Researcher: The target is heme oxygenase from Actinomycetes: MGEARPESTLERFSIRLRAATRTDHSDNEHSAYMSALLDGRLAREQYAALVGQLYFVYDLLEQAADRMRRDAVAASFDLPGLRRREALKADLEFYYGPDWAERVQANDATRRYCDRLREVCFDWPGGFVAHHYTRYLGDLSGGQAIATLVTRTYGLSDDDGVRFYRFAEKPKHLKDRYRQLLDEAPWDEPERARIIEEVKVAYRLNAELTARLAHDLRIDPAA

The starting design is a 64-residue minibinder: MLTDKEKIEGIRRFWLEDLNEDVYEGNEEALEELRELIKEIRELAKKHPFAQQLADVLEEVFFG

Computed backbone of the complex, before any changes:
């Protein structure tokens, strides 16, 4: 006897994932810190503060990516050219100088984000993909506008200070490949649901990171 | 009725939220609509100079 097919089982997972987390993504984009950034209201050092916090997140996530080489599905998402840790180091050296590592420290929100990454990204391949998706697809999508704005606002040359947002391959091609990997992953429905929920957790952790930055930098909500 | 400033803010938020997906992924009709929108933003910039940066960023990202 055949079972009726629910509409959700026919939908591509990449489309379902984006749809299920759209509100969480949108709320991230409208934070007080992000509004100030996109309005060009941040001083150069206030933008650099974000780069400093992101370093800790990407450093740990890319350690998890090294661990995930042992899982064929998770490893496939670590596409060549996606990794950001070295670009972040270059940007931090640009903003803080060669002793940048002594001048940046993770705040409490960043430490909580990193705690979650340790909890779910080193032993759970789906959890790794959830956090990896949240960071890297966002960078590929919104990052070109941010890089352009930062460069213009601070009068920067070449890729100085915005290497984090520069990818060797066109963002569209990397995003298309990434979405194909999501669609082809052999996850059952319970695992897909678990991944969707962890993406929501990832967006909330990022929102907390930017909220803490806005608080520490005394950035007014909404212009 | 939205003020010019509110329109400009709404356009900024809309394009940042949708920047990565539906408008520029090989959709020539959407890109042509964006060219026209950039012209409108530049007209608004004559009265609201802060809108000039939005127009410049959109043009560079999508057409530069």
């Amino acid at each position: 006897m055949g079972e009726a097919r629910p509409e959700s089982t026919l939908e591509r997972f990449s489309i379902r994932l984006r749809a299920a987390t759209r509100t969480d993504h949108s709320d991230n984009e409208h934070s007080a810190y992000m509004s100030a950034l996109l309005d060009g209201r941040l001083a150069r050092e206030q933008y650099a503060a974000l780069v400093g916090q992101l370093y800790f997140v990407y450093d740990l996530l890319e350690q998890a990516a090294d661990r995930m080489r042992r899982d064929a599905v998770a490893a496939s998402f670590d596409l060549p050219g996606l990794r950001r840790r070295e670009a972040l180091k270059a940007d931090l050296e640009f903003y803080y100088g060669p002793d940048w590592a002594e001048r940046v420290q993770a705040n409490d929100a960043t430490r909580r984000y990193c705690d979650r990454l340790r909890e779910v990204c080193f032993d759970w391949p789906g959890g790794f993909v959830a956090h990896h998706y949240t960071r890297y697809l966002g960078d590929l999508s919104g990052g070109q506008a941010i890089a352009t704005l930062v460069t213009r606002t601070y009068g920067l040359s070449d890729d100085d200070g915005v290497r984090f947002y520069r990818f060797a391959e066109k963002p569209k091609h990397l995003k298309d490949r990434y979405r194909q990997l999501l669609d082809e992953a052999p996850w059952d429905e319970p695992e897909r649901a678990r991944i969707i929920e962890e993406v929501k957790v990832a967006y909330r952790l990022n929102a907390e990171l930017t909220a803490r930055l806005a608080h520490d930098l005394r950035i007014d909500p909404a212009a | 009725m939205l003020t010019d400033k509110e329109k400009i803010e709404g356009i900024r938020r809309f394009w940042l939220e949708d920047l990565n997906e539906d408008v520029y992924e090989g959709n020539e009709e959407a890109l042509e609509e964006l060219r026209e929108l950039i012209k409108e933003i530049r007209e608004l910039a004559k009265k609201h100079p802060f809108a000039q940066q939005l127009a410049d960023v959109l043009e560079e990202v999508f057409f530069g």

How does it sit?

Modeller: The structures and binding effects here are all computed, not measured. On binder helix 1, Arg12 and Leu16 lie against target Leu38, Arg13 meets target His30, and Glu21 pairs with target Arg18 and Arg179. On helix 3, Val57 and Val61 cover the target helix around Ala145, while Asp56 and Glu60 pair with target Arg152.

Researcher: Would you expect F50Y to destabilise the complex?

Modeller: No, predicted stability stays about the same. Binder Phe50 has no steady target contact, and the tyrosine cannot be placed reliably, so its hydroxyl's role is unknown. The starting design remains the current lead.

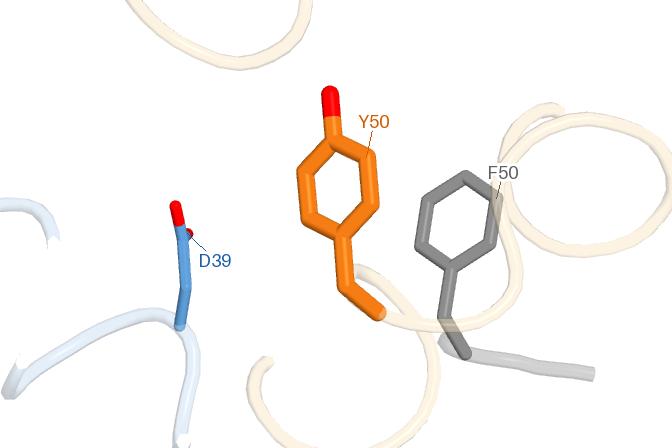
F50Y near target Asp39, with the old side chain gray, the new one orange and target residues blue. Each close-up shows one of several predicted models, with close polar atoms joined by dashes; some don't hold up in repeat predictions, and the text doesn't count them.

Researcher: What happens to binding if we go with R13T/N20E?

Modeller: It is predicted to be roughly unchanged. Binder Thr13 hydrogen-bonds to target His30 where arginine packed, and Glu20 rests on target Ser141 where asparagine grazed target Arg18. These exchanges bring no clear gain and are not kept.

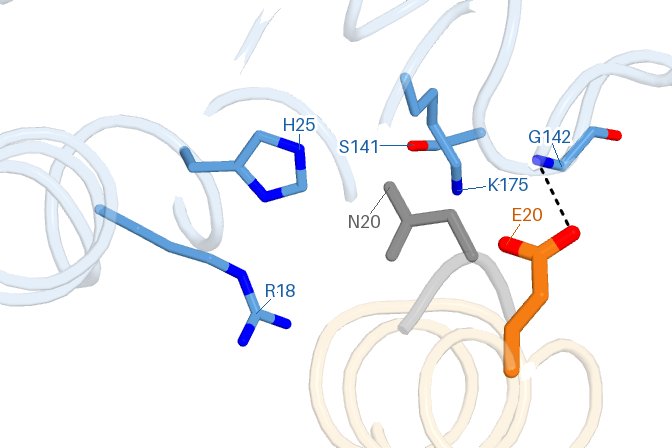
N20E with target Arg18, Ser141 and Lys175.

Researcher: What happens to affinity with N20S/Q53F/V57M?

Modeller: Predicted affinity falls. Binder Asn20 and Gln53 only brush the target, whereas Val57 nestles against target Ala145, Thr148 and Leu149. A longer methionine might crowd that patch, but the new pose is uncertain and no mutation is isolated.

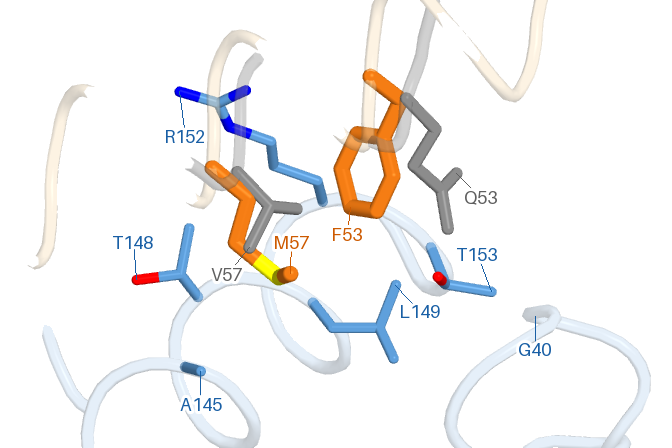
Q53F/V57M with target Ala145, Thr148 and Leu149.

Researcher: Does L16I/E21V/V57Y weaken binding?

Modeller: Yes, it is predicted to. Valine cannot form binder Glu21's salt bridges, tyrosine is much bulkier than Val57, and isoleucine reshapes the side chain facing target Leu38. Without a dependable pose, any could be responsible.

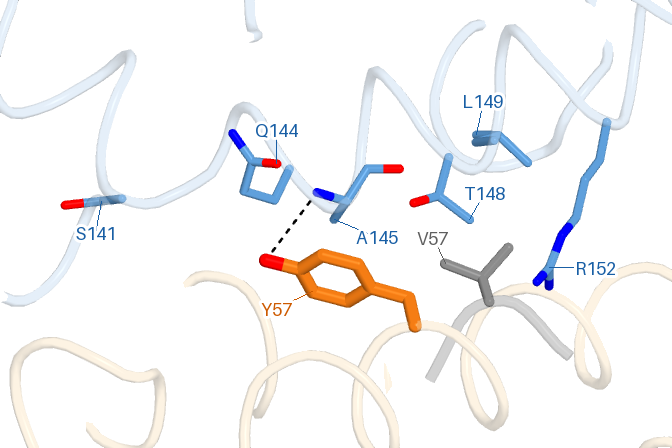
V57Y with target Ala145, Thr148 and Leu149.

Researcher: Would E9F/L19H/E60D destabilise the complex?

Modeller: No, modelled stability is similar, and the current lead stays. Binder Glu9 and Leu19 have little target contact here. Asp60 retains the charge that pairs Glu60 with target Arg152, which may explain the tolerance, though the new contacts are unresolved.

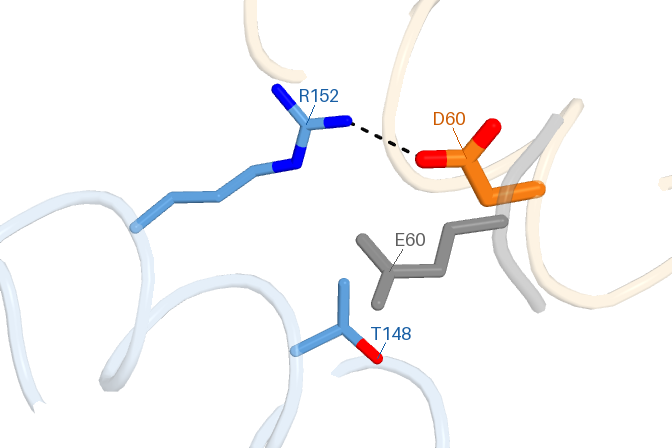
E60D with target Thr148 and Arg152.

Researcher: What happens to binding with E21R/V57I?

Modeller: Predicted binding gets weaker. Reversing binder Glu21's charge could turn attraction to target Arg18 and Arg179 into repulsion. However, Ile57 also adds bulk, and neither new side chain can be placed with confidence.

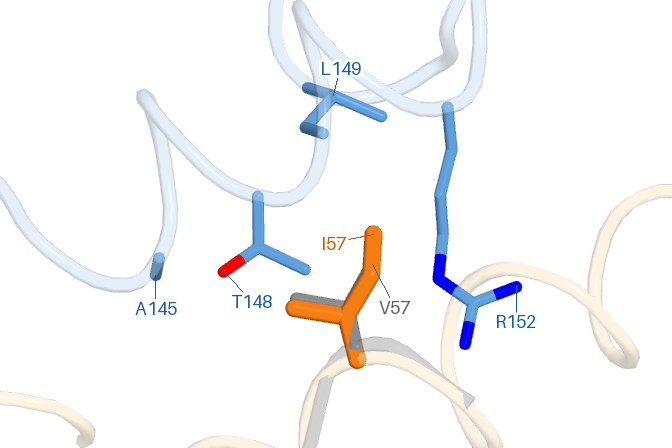
V57I with target Ala145, Thr148 and Leu149.

Researcher: How does affinity respond to R13S/L16V?

Modeller: Computed affinity holds steady, so neither is kept. Binder Ser13 hydrogen-bonds to target His30, and the smaller Val16 meets target Glu29 instead of Leu38. Binder Arg12 also leaves that leucine, but Trp15 now packs there, perhaps compensating.

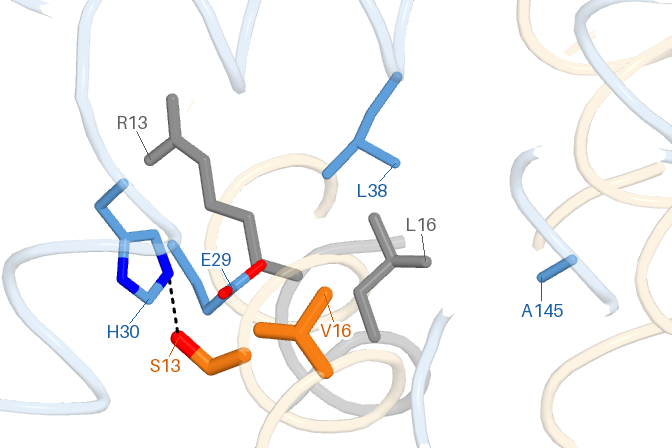
R13S/L16V with target Glu29, His30 and Leu38.

Researcher: Does E17D/V61L weaken binding?

Modeller: Yes, according to the prediction. Binder Glu17 hydrogen-bonds to target Ser26, and Val61 sits against target Gln144 and Ala145. Shortening the acid or enlarging the hydrophobic side chain might spoil the fit, but the resulting pose is unclear.

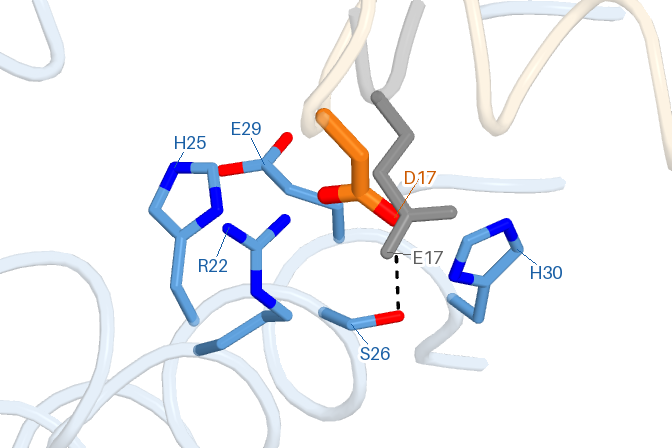
E17D with target His25, Ser26 and Glu29.

Researcher: Would you expect L16E/E21D/V57D to destabilise the complex?

Modeller: Yes, it is predicted to be less stable. Acids replace binder Leu16 and Val57 at largely nonpolar contacts, where burying charge is costly, and Asp21 has less reach toward the target's arginines. These are inferences, since no reliable pose emerges.

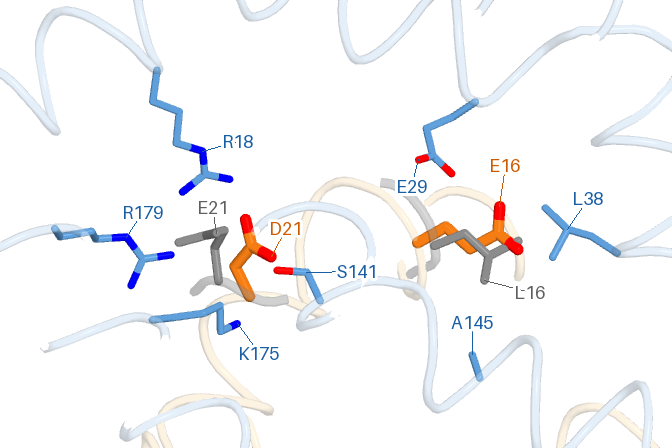
L16E/E21D laid onto the earlier design's pose, with target Arg18, Leu38 and Arg179.

Researcher: What happens to binding if we go with D56E?

Modeller: Nothing much, in the prediction. Either acid on the binder forms a salt bridge with target Arg152, so the extra length seems unimportant. The current lead stays.

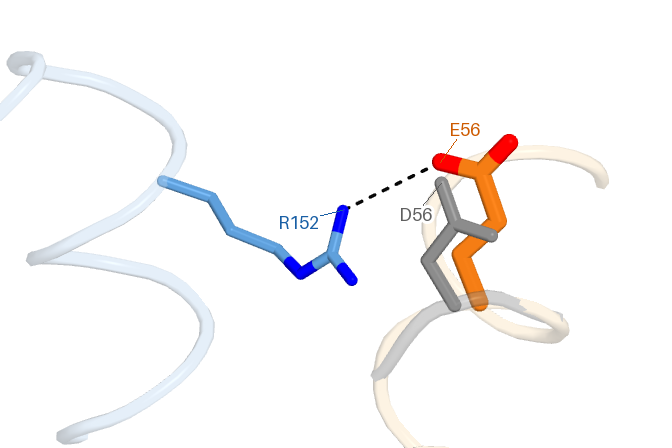
D56E with target Arg152.

Researcher: What happens to affinity when Q53W is introduced?

Modeller: Modelled affinity falls. Binder Gln53 skims target Gly40, Leu149 and Thr153. A rigid indole may be too large for that space, although its position is uncertain.

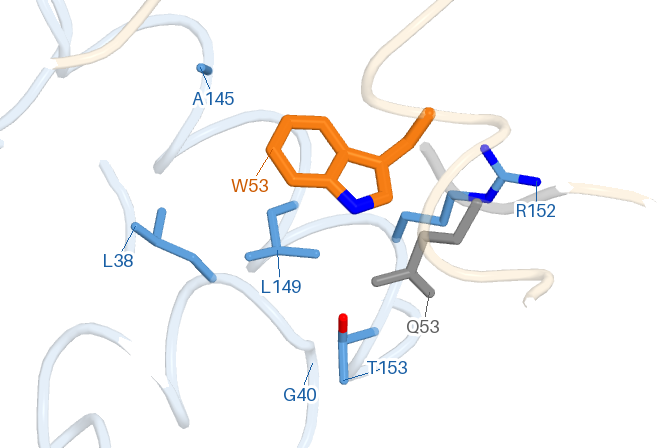
Q53W with target Gly40, Leu149 and Thr153.

Researcher: Does R13S/D22E/I38L weaken binding?

Modeller: No, predicted binding looks unaffected. Binder Ser13 again trades packing on target His30 for a hydrogen bond, while binder positions 22 and 38 have no steady target contact before or after. The starting design is still the current lead.

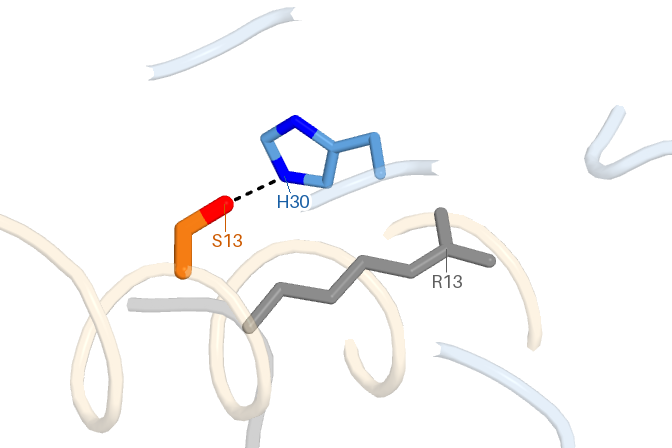
R13S with target His30.

Researcher: Would E17G destabilise the complex?

Modeller: No, the complex is predicted to be far more stable, and this becomes the current lead. Binder Glu17's packing and hydrogen bond with target Ser26 disappear, and Gly17 only grazes target His25. Binder Arg12 gains packing on target His30 and Ser35, while binder Arg13, Glu60 and Val61 lose some packing.

The contacts alone don't explain so large a gain. Glycine usually costs helix stability, but removing the side chain may relieve crowding or repulsion near target Glu29. The earlier aspartate would have kept both the charge and some bulk.

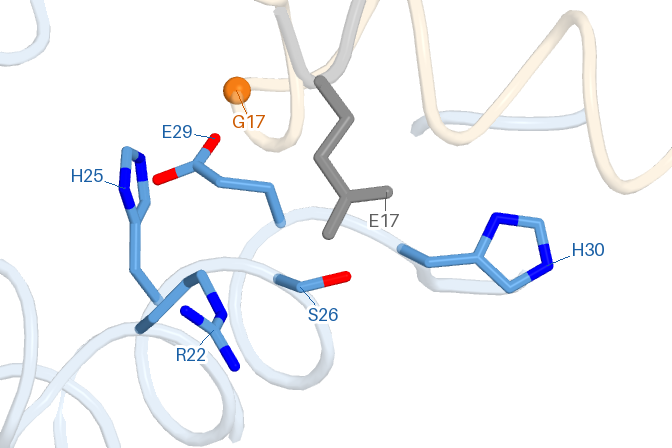
E17G with target His25, Ser26 and Glu29.

Researcher: What happens to binding with K5E/Y24A/E25D?

Modeller: Predicted binding improves, and all three carry forward. Binder Tyr24 packs against target Ser141 and Gly142 and hydrogen-bonds to the serine's backbone; alanine keeps only the serine packing. Binder Asp25 retains Glu25's salt bridge to target Arg179 and adds target Lys175, though it remains near the negative target Asp176.

Binder Asp18 also gains a salt bridge to target Arg18, while position 5 makes no steady contact. Better charge pairing is plausible, but this round cannot separate the mutations.

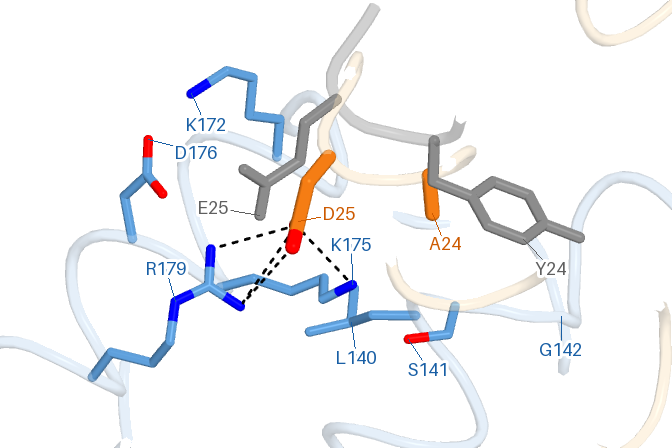
Y24A/E25D with target Ser141, Lys175, Asp176 and Arg179.

Researcher: What happens to affinity with E60N?

Modeller: Predicted affinity falls sharply. Binder Glu60 forms a salt bridge with target Arg152, whereas the shorter, neutral asparagine only brushes target Thr148 and Arg152. Aspartate is tolerated in an earlier combination, suggesting that charge matters more than length.

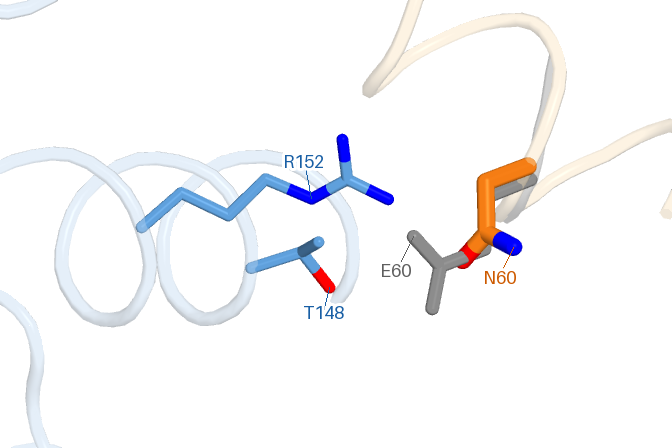
E60N with target Thr148 and Arg152.

Researcher: Does W15F/N20D weaken binding?

Modeller: Yes, modelled binding weakens. Binder Phe15 keeps Trp15's contact with target Leu38 and adds target Ala145 and Ile146. Binder Asp20 rests on target Ser141, which asparagine only grazed. The added contacts don't explain the loss, and neither mutation is kept.

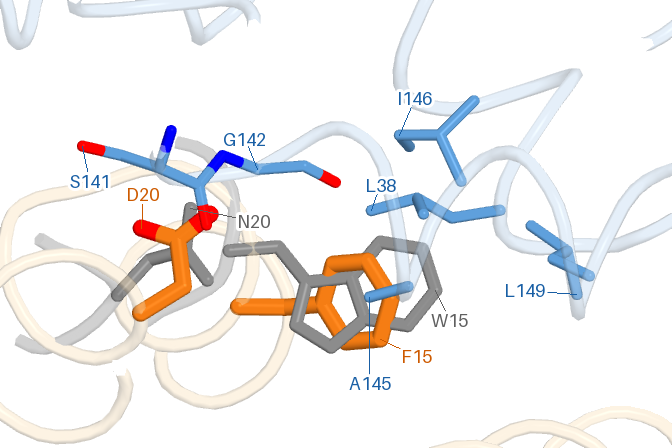
W15F/N20D with target Leu38, Ser141, Ala145 and Ile146.

Researcher: Would you expect R12Y/D18E to destabilise the complex?

Modeller: No, it is predicted to be stabilised, making this the current lead. Binder Tyr12 keeps arginine's packing on target Ser35 and Leu38, and replaces the salt bridge to target Asp39 with packing and a hydrogen bond. It also removes a positive charge near target Arg41, which may help.

Binder Glu18 loses Asp18's salt bridges to target Arg18 and Arg22. Elsewhere, binder Glu9 gains a hydrogen bond to target Ser35, and Gly17 a backbone hydrogen bond to target His25. Neither mutation can be credited alone.

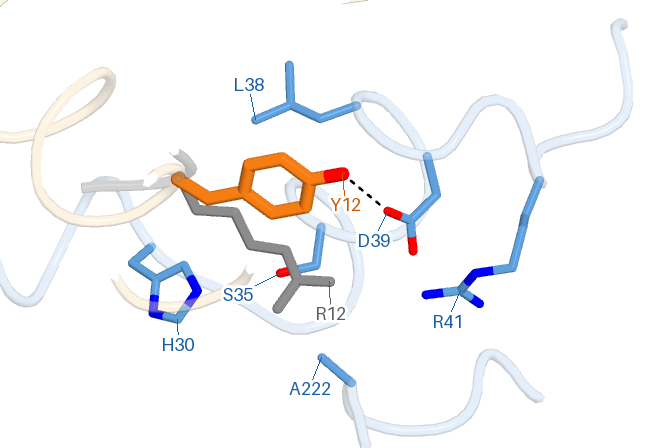
R12Y with target Ser35, Leu38, Asp39 and Arg41.

Researcher: What happens to binding if we go with E9V?

Modeller: Predicted binding gets much weaker. Despite sitting near target Asp39, binder Glu9 hydrogen-bonds to target His30 and Ser35 and packs against target Ala222. Valine's side chain cannot form those bonds and makes no steady contact. E9F may have been tolerated in the earlier combination because Glu9 was not yet engaged.

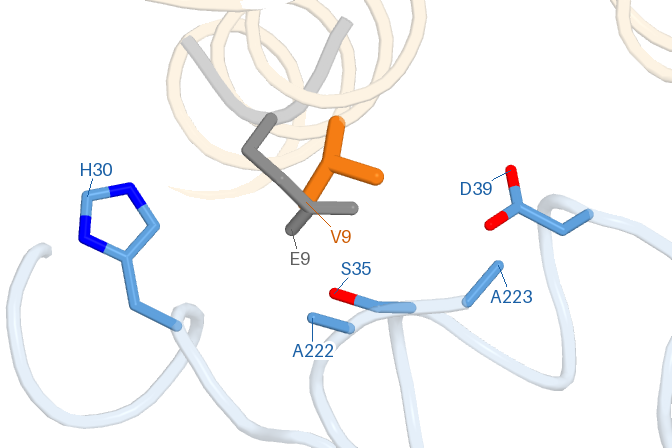
E9V with target His30, Ser35 and Ala222.

Researcher: Which design comes out best overall?

Modeller: The one carrying K5E/R12Y/E17G/D18E/Y24A/E25D, which has a confidently modelled interface and is predicted to bind far better than the start.

Its sequence is: MLTDEEKIEGIYRFWLGELNEDVADGNEEALEELRELIKEIRELAKKHPFAQQLADVLEEVFFG

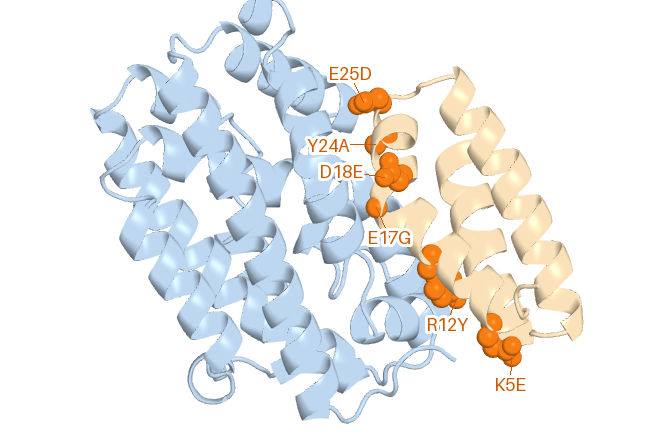
The whole final complex, with the target pale blue, the binder pale orange and side chains that differ from the start as orange spheres.

Researcher: What does this target want from a binder?

Modeller: On binder helix 1, the predictions favor glycine at 17, facing target His25 and Ser26, and a hydrogen-bonding glutamate at 9 once it reaches target His30 and Ser35. They also favor Tyr12 and Leu16 against target Leu38, and acids at 21 and 25 facing target Arg18, Lys175 and Arg179, though that evidence comes from combined mutations.

On helix 3, they favor an acid at 60 for target Arg152 and, less certainly, compact valines at 57 and 61. Binder position 13 appears to accept small polar residues, and 56 either acid.

The changes to avoid are neutralising binder Glu60, removing Glu9's hydrogen bonds and putting tryptophan at 53. Every combination that replaces binder Glu21 or Val57 is also predicted to bind more weakly.